# An antibody Fv against a DUF3232 domain-containing protein

The target is a DUF3232 domain-containing protein from Gemmiger, possibly a single domain of it.

Target sequence: MTNIEKIKQLAGAVDTDLQEEVESVIINAGKYVAAVTTMECAALNLQNRKGEDYRSEVSRTDTARSRVHNAFIDSVNFANKLADSFGTEKIYTGGPERRDYGDFAFAIVKEIYDNRQ

Starting Fv, with heavy (H:) and light (L:) chains each numbered sequentially: VH: DVQLQESGPSLVKPSQTLSLTCSVTGDSVTRRYWSWIRKFPGNRLEYMGYVDRKGKTYYNPSLKSRISITRDTSKNQYYLDLNSVTTEDTATYYCANLTRGYWGQGTLVTVSA VL: DIVLTQSPATLSVTPGNSVSLSCRASQSVSLLLHWYQQKSHESPRLLIKFADELESGIPSRFSGSGSGTDFTLSINSVETEDFGMYFCQQLHSRPLTFGGGTKLEIK

All structures and binding outcomes here are computed, and none comes from an experiment.

## Trial 1: H:33, L:31 and L:91

With asparagine in place of H:Tyr33, phenylalanine in place of L:Leu31 and glutamate in place of L:Leu91, the Fv is predicted to bind better than the starting design.

Target residues carry no prefix. In CDR-H1, the tyrosine reaches across Asp17, Gln19, Glu20 and Glu23, whereas the shorter H:Asn33 concentrates on Asp17, hydrogen-bonding to it as H:Ser35 and H:Tyr47 cease to. In CDR-L1, the leucine makes no lasting contact, but L:Phe31 lies against Phe78, Lys81 and Leu82, a largely nonpolar helical surface suited to a ring. In CDR-L3, L:Glu91 still touches Leu18, though it trades a backbone hydrogen bond to Thr16 for packing and brings negative charge near Asp17.

The shares of the gain cannot be separated here. All three swaps enter the reference, the best design so far.

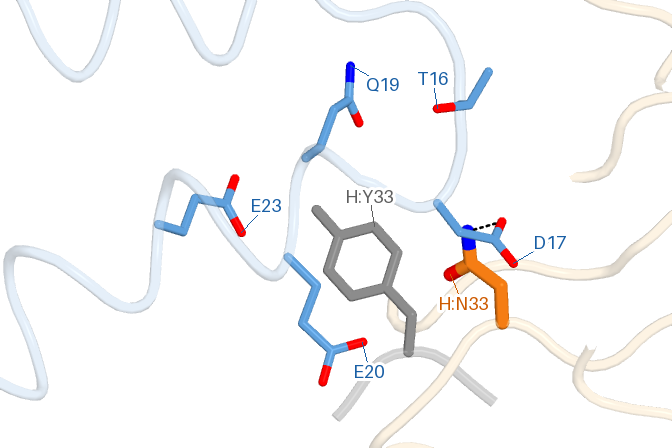
Asparagine in place of H:Tyr33 near Thr16, Asp17, Gln19, Glu20 and Glu23, with the old side chain gray, the new one orange and target residues blue. Only one of the repeated predictions is pictured each time, with dashes for its possible hydrogen bonds; the text goes by what most predictions agree on, which may be fewer bonds.

## Trial 2: L:31 and L:96

Aspartate in place of L:Phe31 and phenylalanine in place of L:Leu96 give a design predicted to bind far worse than the reference.

No reliable binding arrangement emerges, so the new contacts are unknown. Aspartate probably suits the surface around Phe78 and Leu82 poorly, even with Lys81 nearby. The added bulk at L:96, where leucine only grazes Thr16, may also contribute. Neither swap is kept.

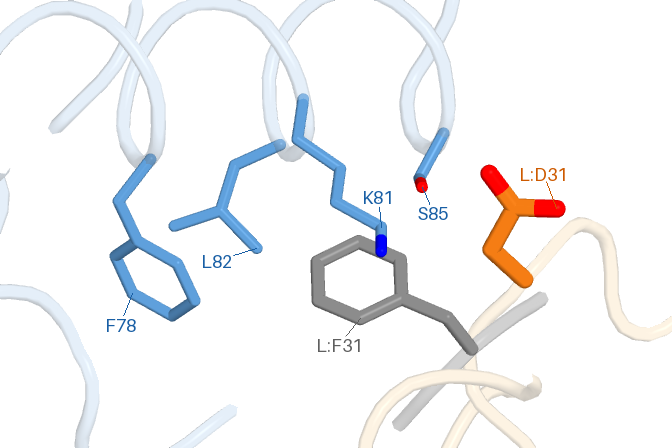
Aspartate in place of L:Phe31, with target Phe78, Lys81, Leu82 and Ser85.

## Trial 3: L:91 and L:92

Predicted binding is worse with tryptophan in place of L:Glu91 and tyrosine in place of L:His92.

L:Trp91 removes the like-charge pairing with Asp17 and rests against Asp17 and Leu18, leaving Thr16. L:Tyr92 meets Phe86, as the histidine does. H:Tyr50 gains packing with Asp17, but H:Asn33 loses it, and L:Ser30 loses its packing with Ser85. The large indole may unsettle the fit, although the pairing leaves this uncertain. The reference stands.

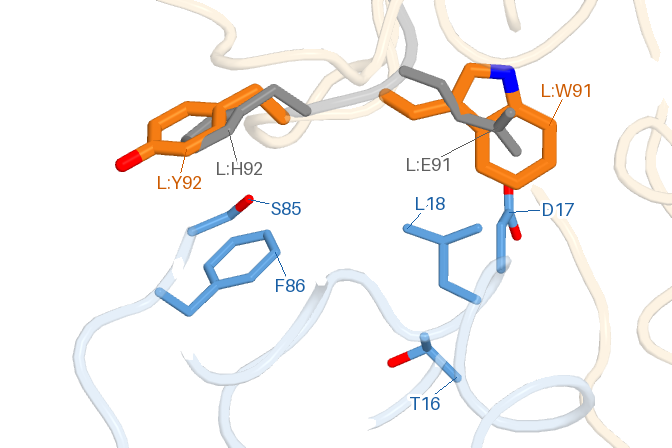
Tryptophan in place of L:Glu91 and tyrosine in place of L:His92, beside target Thr16, Asp17, Leu18, Ser85 and Phe86.

## Trial 4: L:92 and L:94

Carrying tyrosine in place of L:His92 and lysine in place of L:Arg94, the Fv is predicted to bind better.

L:Tyr92 keeps the contact with Phe86 and offers it a larger, less polar ring. L:Lys94 gives up the arginine's salt bridge to Asp15, but stays against that loop residue, still hydrogen-bonds to its backbone and adds a bond from its own main chain. Either swap could supply the gain, and both join the reference. Tyrosine's presence here points to tryptophan as the likelier problem in Trial 3.

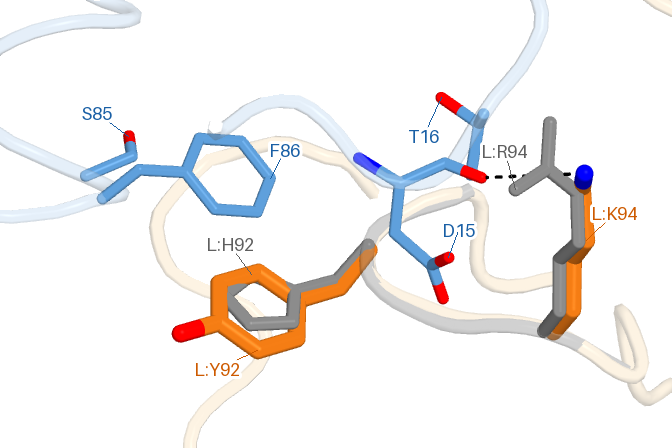
Lysine in place of L:Arg94 and tyrosine in place of L:His92, with target Asp15, Thr16, Ser85 and Phe86.

## Trial 5: L:31

With leucine in place of L:Phe31, restoring the starting residue, the design is predicted to bind far worse.

Contact with Phe78, Lys81 and Leu82 disappears, and the leucine merely brushes Ser85. A salt bridge between L:Glu53 and Lys81 does not compensate. This lone swap isolates the value of phenylalanine and suggests that hydrophobicity is insufficient without the ring's reach and flat face. L:Phe31 stays.

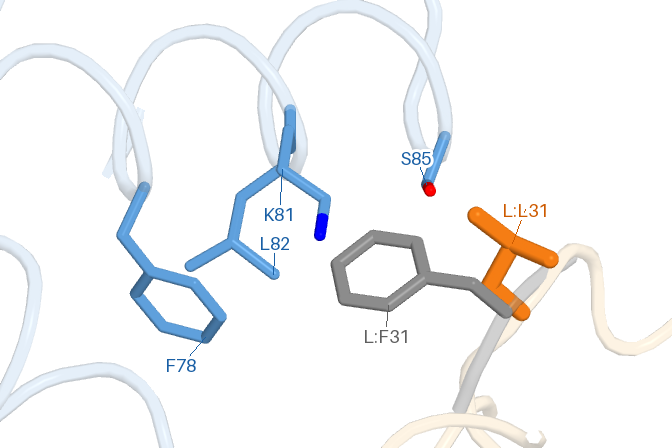
Leucine in place of L:Phe31, near target Phe78, Lys81, Leu82 and Ser85.

## Trial 6: H:32

Tyrosine in place of H:Arg32 leaves predicted binding about the same.

The arginine has only a glancing contact with Glu20, and the tyrosine has no persistent partner. H:Arg53 also loses a salt bridge to Glu23, at little apparent cost. This CDR-H1 position seems peripheral, and the swap is not adopted.

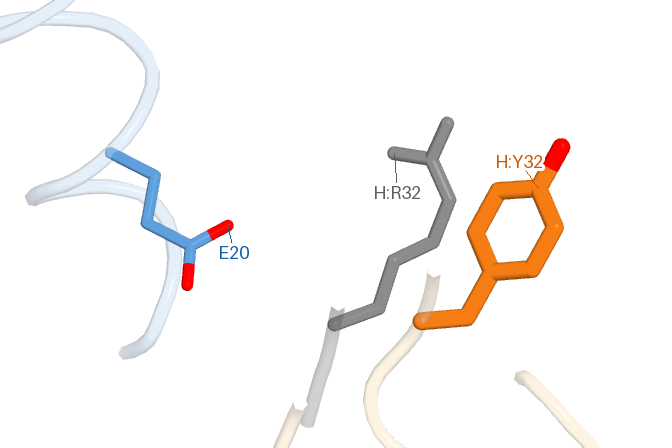
Tyrosine in place of H:Arg32, shown with target Glu20.

## Trial 7: L:31 and L:50

The variant with tyrosine in place of L:Phe31 and lysine in place of L:Phe50 is predicted to bind far worse.

Its position on the target is uncertain. In the reference, both rings meet Phe78, and L:Phe50 of CDR-L2 also covers Leu18. Lysine would bring charge to this nonpolar patch, and tyrosine a hydroxyl needing a partner. Either could be costly, so tyrosine alone remains untested. Both phenylalanines are retained.

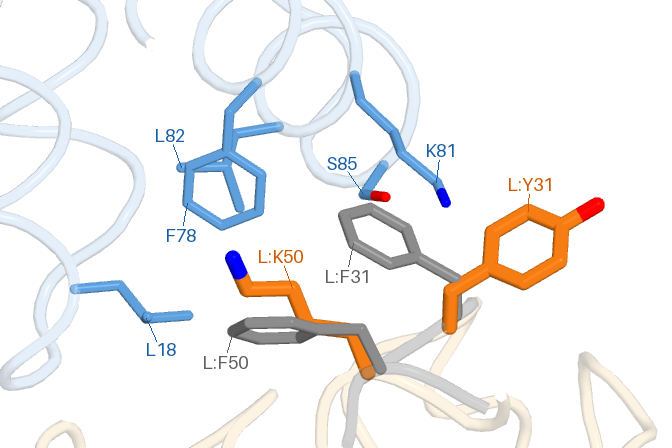
Tyrosine in place of L:Phe31 and lysine in place of L:Phe50, with target Leu18, Phe78, Lys81, Leu82 and Ser85.

## Trial 8: L:30, L:31 and L:50

Leucine in place of L:Ser30, serine in place of L:Phe31 and isoleucine in place of L:Phe50 together make predicted binding far worse.

Again there is no dependable model of the complex. The swaps remove the hydroxyl that bonds to Ser85 and both rings that meet Phe78. Given Trial 5, losing L:Phe31 might suffice, so little can be concluded about the other two swaps. The reference is unchanged.

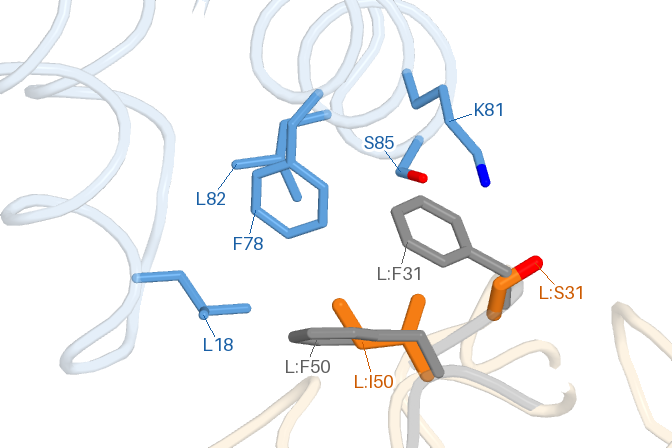
Serine in place of L:Phe31 and isoleucine in place of L:Phe50, with the variant laid onto the earlier design's pose beside target Leu18, Phe78, Lys81, Leu82 and Ser85.

## Trial 9: H:50

With asparagine in place of H:Tyr50, the Fv is predicted to bind better.

The CDR-H2 tyrosine scarcely reaches Asp17, whereas H:Asn50 hydrogen-bonds to it. L:Lys94 also forms a salt bridge with Asp17, relinquishing its packing with Asp15 and its bond to that residue's backbone. The small amide apparently supplies a donor while leaving room for the lysine, so that the carboxylate is held by both asparagines and a positive charge. This design becomes the reference.

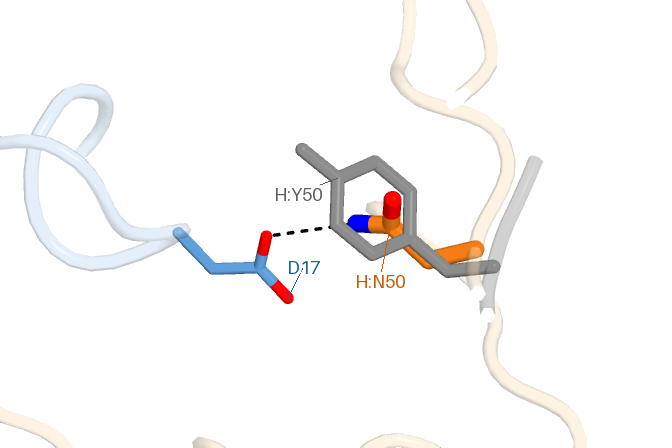
Asparagine in place of H:Tyr50, next to target Asp17.

## Trial 10: L:31, L:91 and L:93

A design with glutamate in place of L:Phe31, asparagine in place of L:Glu91 and asparagine in place of L:Ser93 is predicted to bind far worse.

The contacts cannot be assigned reliably. An acid replacing the ring beside Phe78 and Leu82 is the leading suspect, as in Trial 2. That masks any effect at L:91, which normally engages Thr16 and Leu18, or at L:93, which skims Asp15 and Thr16. None of the swaps is retained.

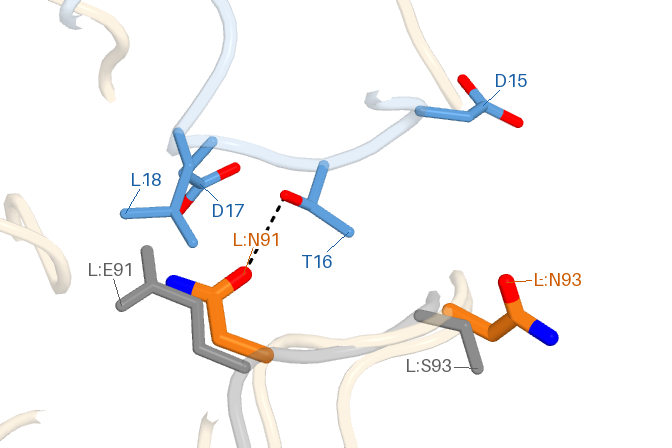
Asparagines in place of L:Glu91 and L:Ser93, with target Asp15, Thr16, Asp17 and Leu18.

## Trial 11: H:50, L:91 and L:94

Predicted binding is far worse with tyrosine in place of H:Asn50, phenylalanine in place of L:Glu91 and arginine in place of L:Lys94.

H:Tyr50 bonds to Thr16 instead of Asp17, and L:Arg94 pairs with Asp15, so Asp17 loses both partners. L:Phe91 abandons Thr16 and Leu18 for a faint contact with Asp15. H:Arg32 and H:Arg100 take over Glu20 from H:Arg53, suggesting a shifted fit that the new salt bridges do not rescue. The reference holds.

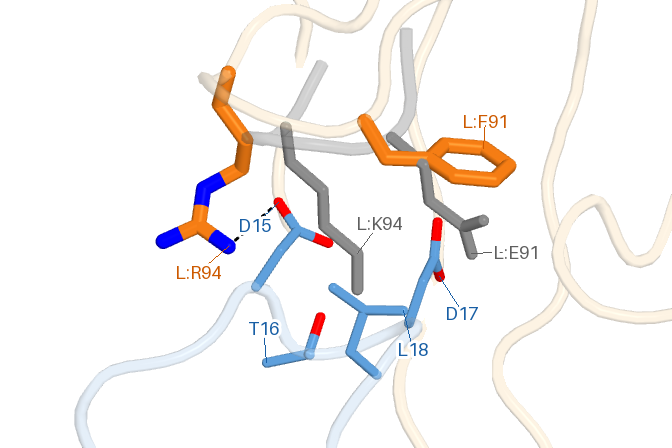
Arginine in place of L:Lys94 and phenylalanine in place of L:Glu91, near target Asp15, Thr16, Asp17 and Leu18.

## Trial 12: H:33, H:53 and L:30

With leucine in place of H:Asn33, tyrosine in place of H:Arg53 and asparagine in place of L:Ser30, the Fv is predicted to bind far worse.

L:Asn30 preserves the contacts with Ser85. H:Tyr53 stays against Glu20 and bonds to Glu23, but cannot form the arginine's salt bridge. H:Leu33 touches Asp17 without a side-chain donor, while H:Asn50 and L:Lys94 lose their bonds to it and L:Glu91 sits near its charge. A poorly satisfied carboxylate plausibly explains much of the loss. All three swaps are dropped.

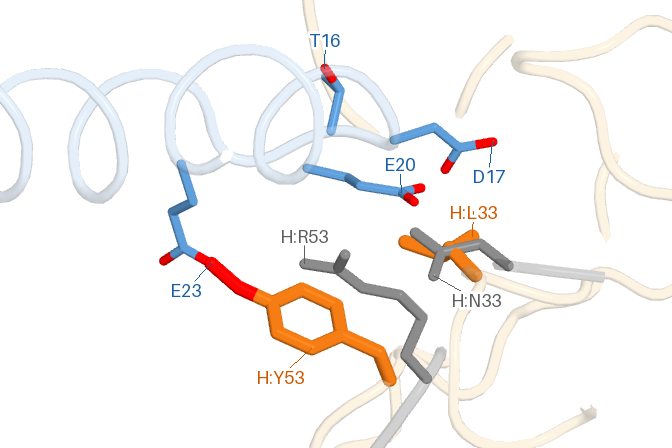
Leucine in place of H:Asn33 and tyrosine in place of H:Arg53, with target Thr16, Asp17, Glu20 and Glu23.

## Trial 13: L:30, L:50 and L:94

Histidine in place of L:Ser30, leucine in place of L:Phe50 and valine in place of L:Lys94 yield a design predicted to bind far worse.

L:His30 still meets Ser85, now bonding to its backbone. L:Leu50 keeps Phe78 but loses Leu18. Short, uncharged L:Val94 only skirts Asp15 and Thr16 and cannot pair with Asp17. Both the nonpolar patch and the acidic site lose contacts, and either may matter. The reference remains.

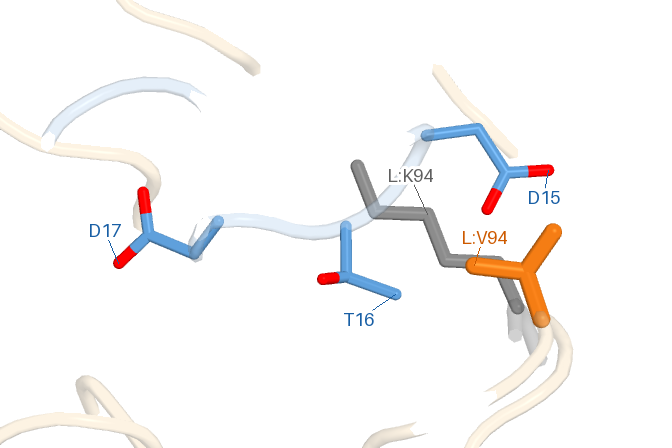
Valine in place of L:Lys94, beside target Asp15, Thr16 and Asp17.

## Trial 14: L:96

Glycine in place of L:Leu96 is predicted to make the Fv bind worse.

Little direct contact is lost, since the leucine only brushes Thr16. However, the L:Lys94 salt bridge to Asp17 disappears, L:Glu91 lies near that aspartate, and Glu20 switches arginine partners. The leucine may therefore support the shape of CDR-L3, which a flexible glycine could loosen. L:Leu96 is kept.

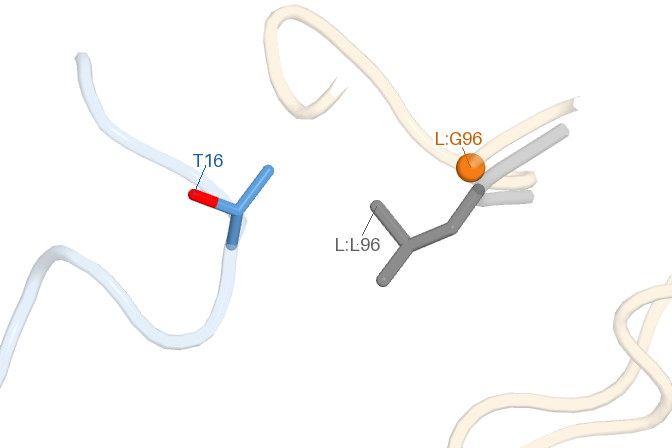
Glycine in place of L:Leu96, shown with target Thr16.

## Trial 15: L:93 and L:94

With threonine in place of L:Ser93 and phenylalanine in place of L:Lys94, the design is predicted to bind worse.

L:Thr93 gains a hydrogen bond to Asp15, and L:Phe94 lies against Asp15 and Thr16. Yet Asp17 loses both the lysine's salt bridge and the bond from H:Asn50, and has L:Glu91 close by. The new loop contacts apparently cannot replace those partners. Neither swap is carried forward.

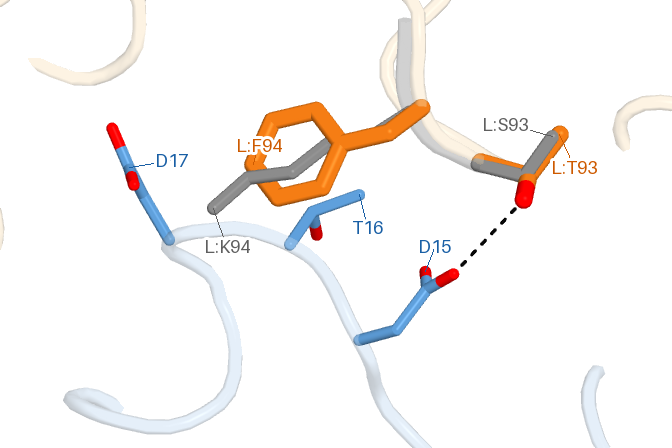
Phenylalanine in place of L:Lys94 and threonine in place of L:Ser93, with target Asp15, Thr16 and Asp17.

## What this target wants from a binder

The best design overall comes from Trial 9. It has a confidently modelled interface and is predicted to bind far better than the starting Fv.

Final sequences: VH: DVQLQESGPSLVKPSQTLSLTCSVTGDSVTRRNWSWIRKFPGNRLEYMGNVDRKGKTYYNPSLKSRISITRDTSKNQYYLDLNSVTTEDTATYYCANLTRGYWGQGTLVTVSA VL: DIVLTQSPATLSVTPGNSVSLSCRASQSVSFLLHWYQQKSHESPRLLIKFADELESGIPSRFSGSGSGTDFTLSINSVETEDFGMYFCQQEYSKPLTFGGGTKLEIK

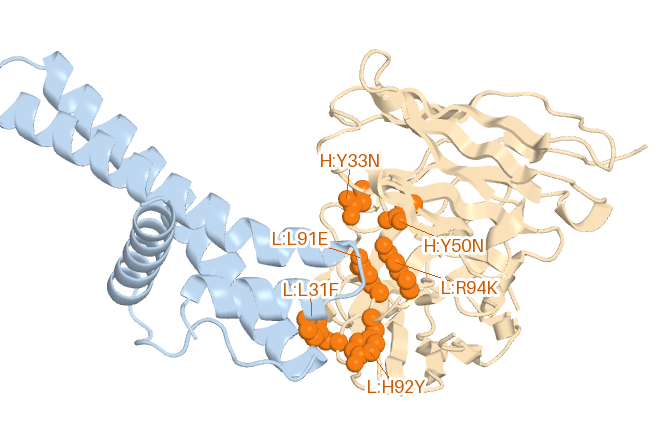
The final complex, with the target pale blue, the binder pale orange and side chains that differ from the start as orange spheres.

The predictions favor broad nonpolar cover of the target's Leu18, Phe78, Leu82 and Phe86, supplied by L:Phe31, L:Leu32, L:Phe50 and L:Tyr92. Evidence is strongest for L:Phe31, since every variant lacking it after its introduction is predicted to bind far worse. At the edge, L:Ser30 provides a hydrogen bond to Ser85.

Around Asp17, they favor compact donors at H:33 and H:50 and lysine at L:94, with leucine at L:96 as probable support. H:Arg53 pairs with Glu20. L:Glu91 contacts Thr16 and Leu18, though its own benefit is never isolated.

The predictions disfavor replacing the phenylalanines over Phe78, placing large rings at L:91, putting glycine at L:96 and stripping Asp17 of polar partners, although much of this evidence comes from combined swaps. Salt bridges gained elsewhere do not make up for these losses in the modelled complexes.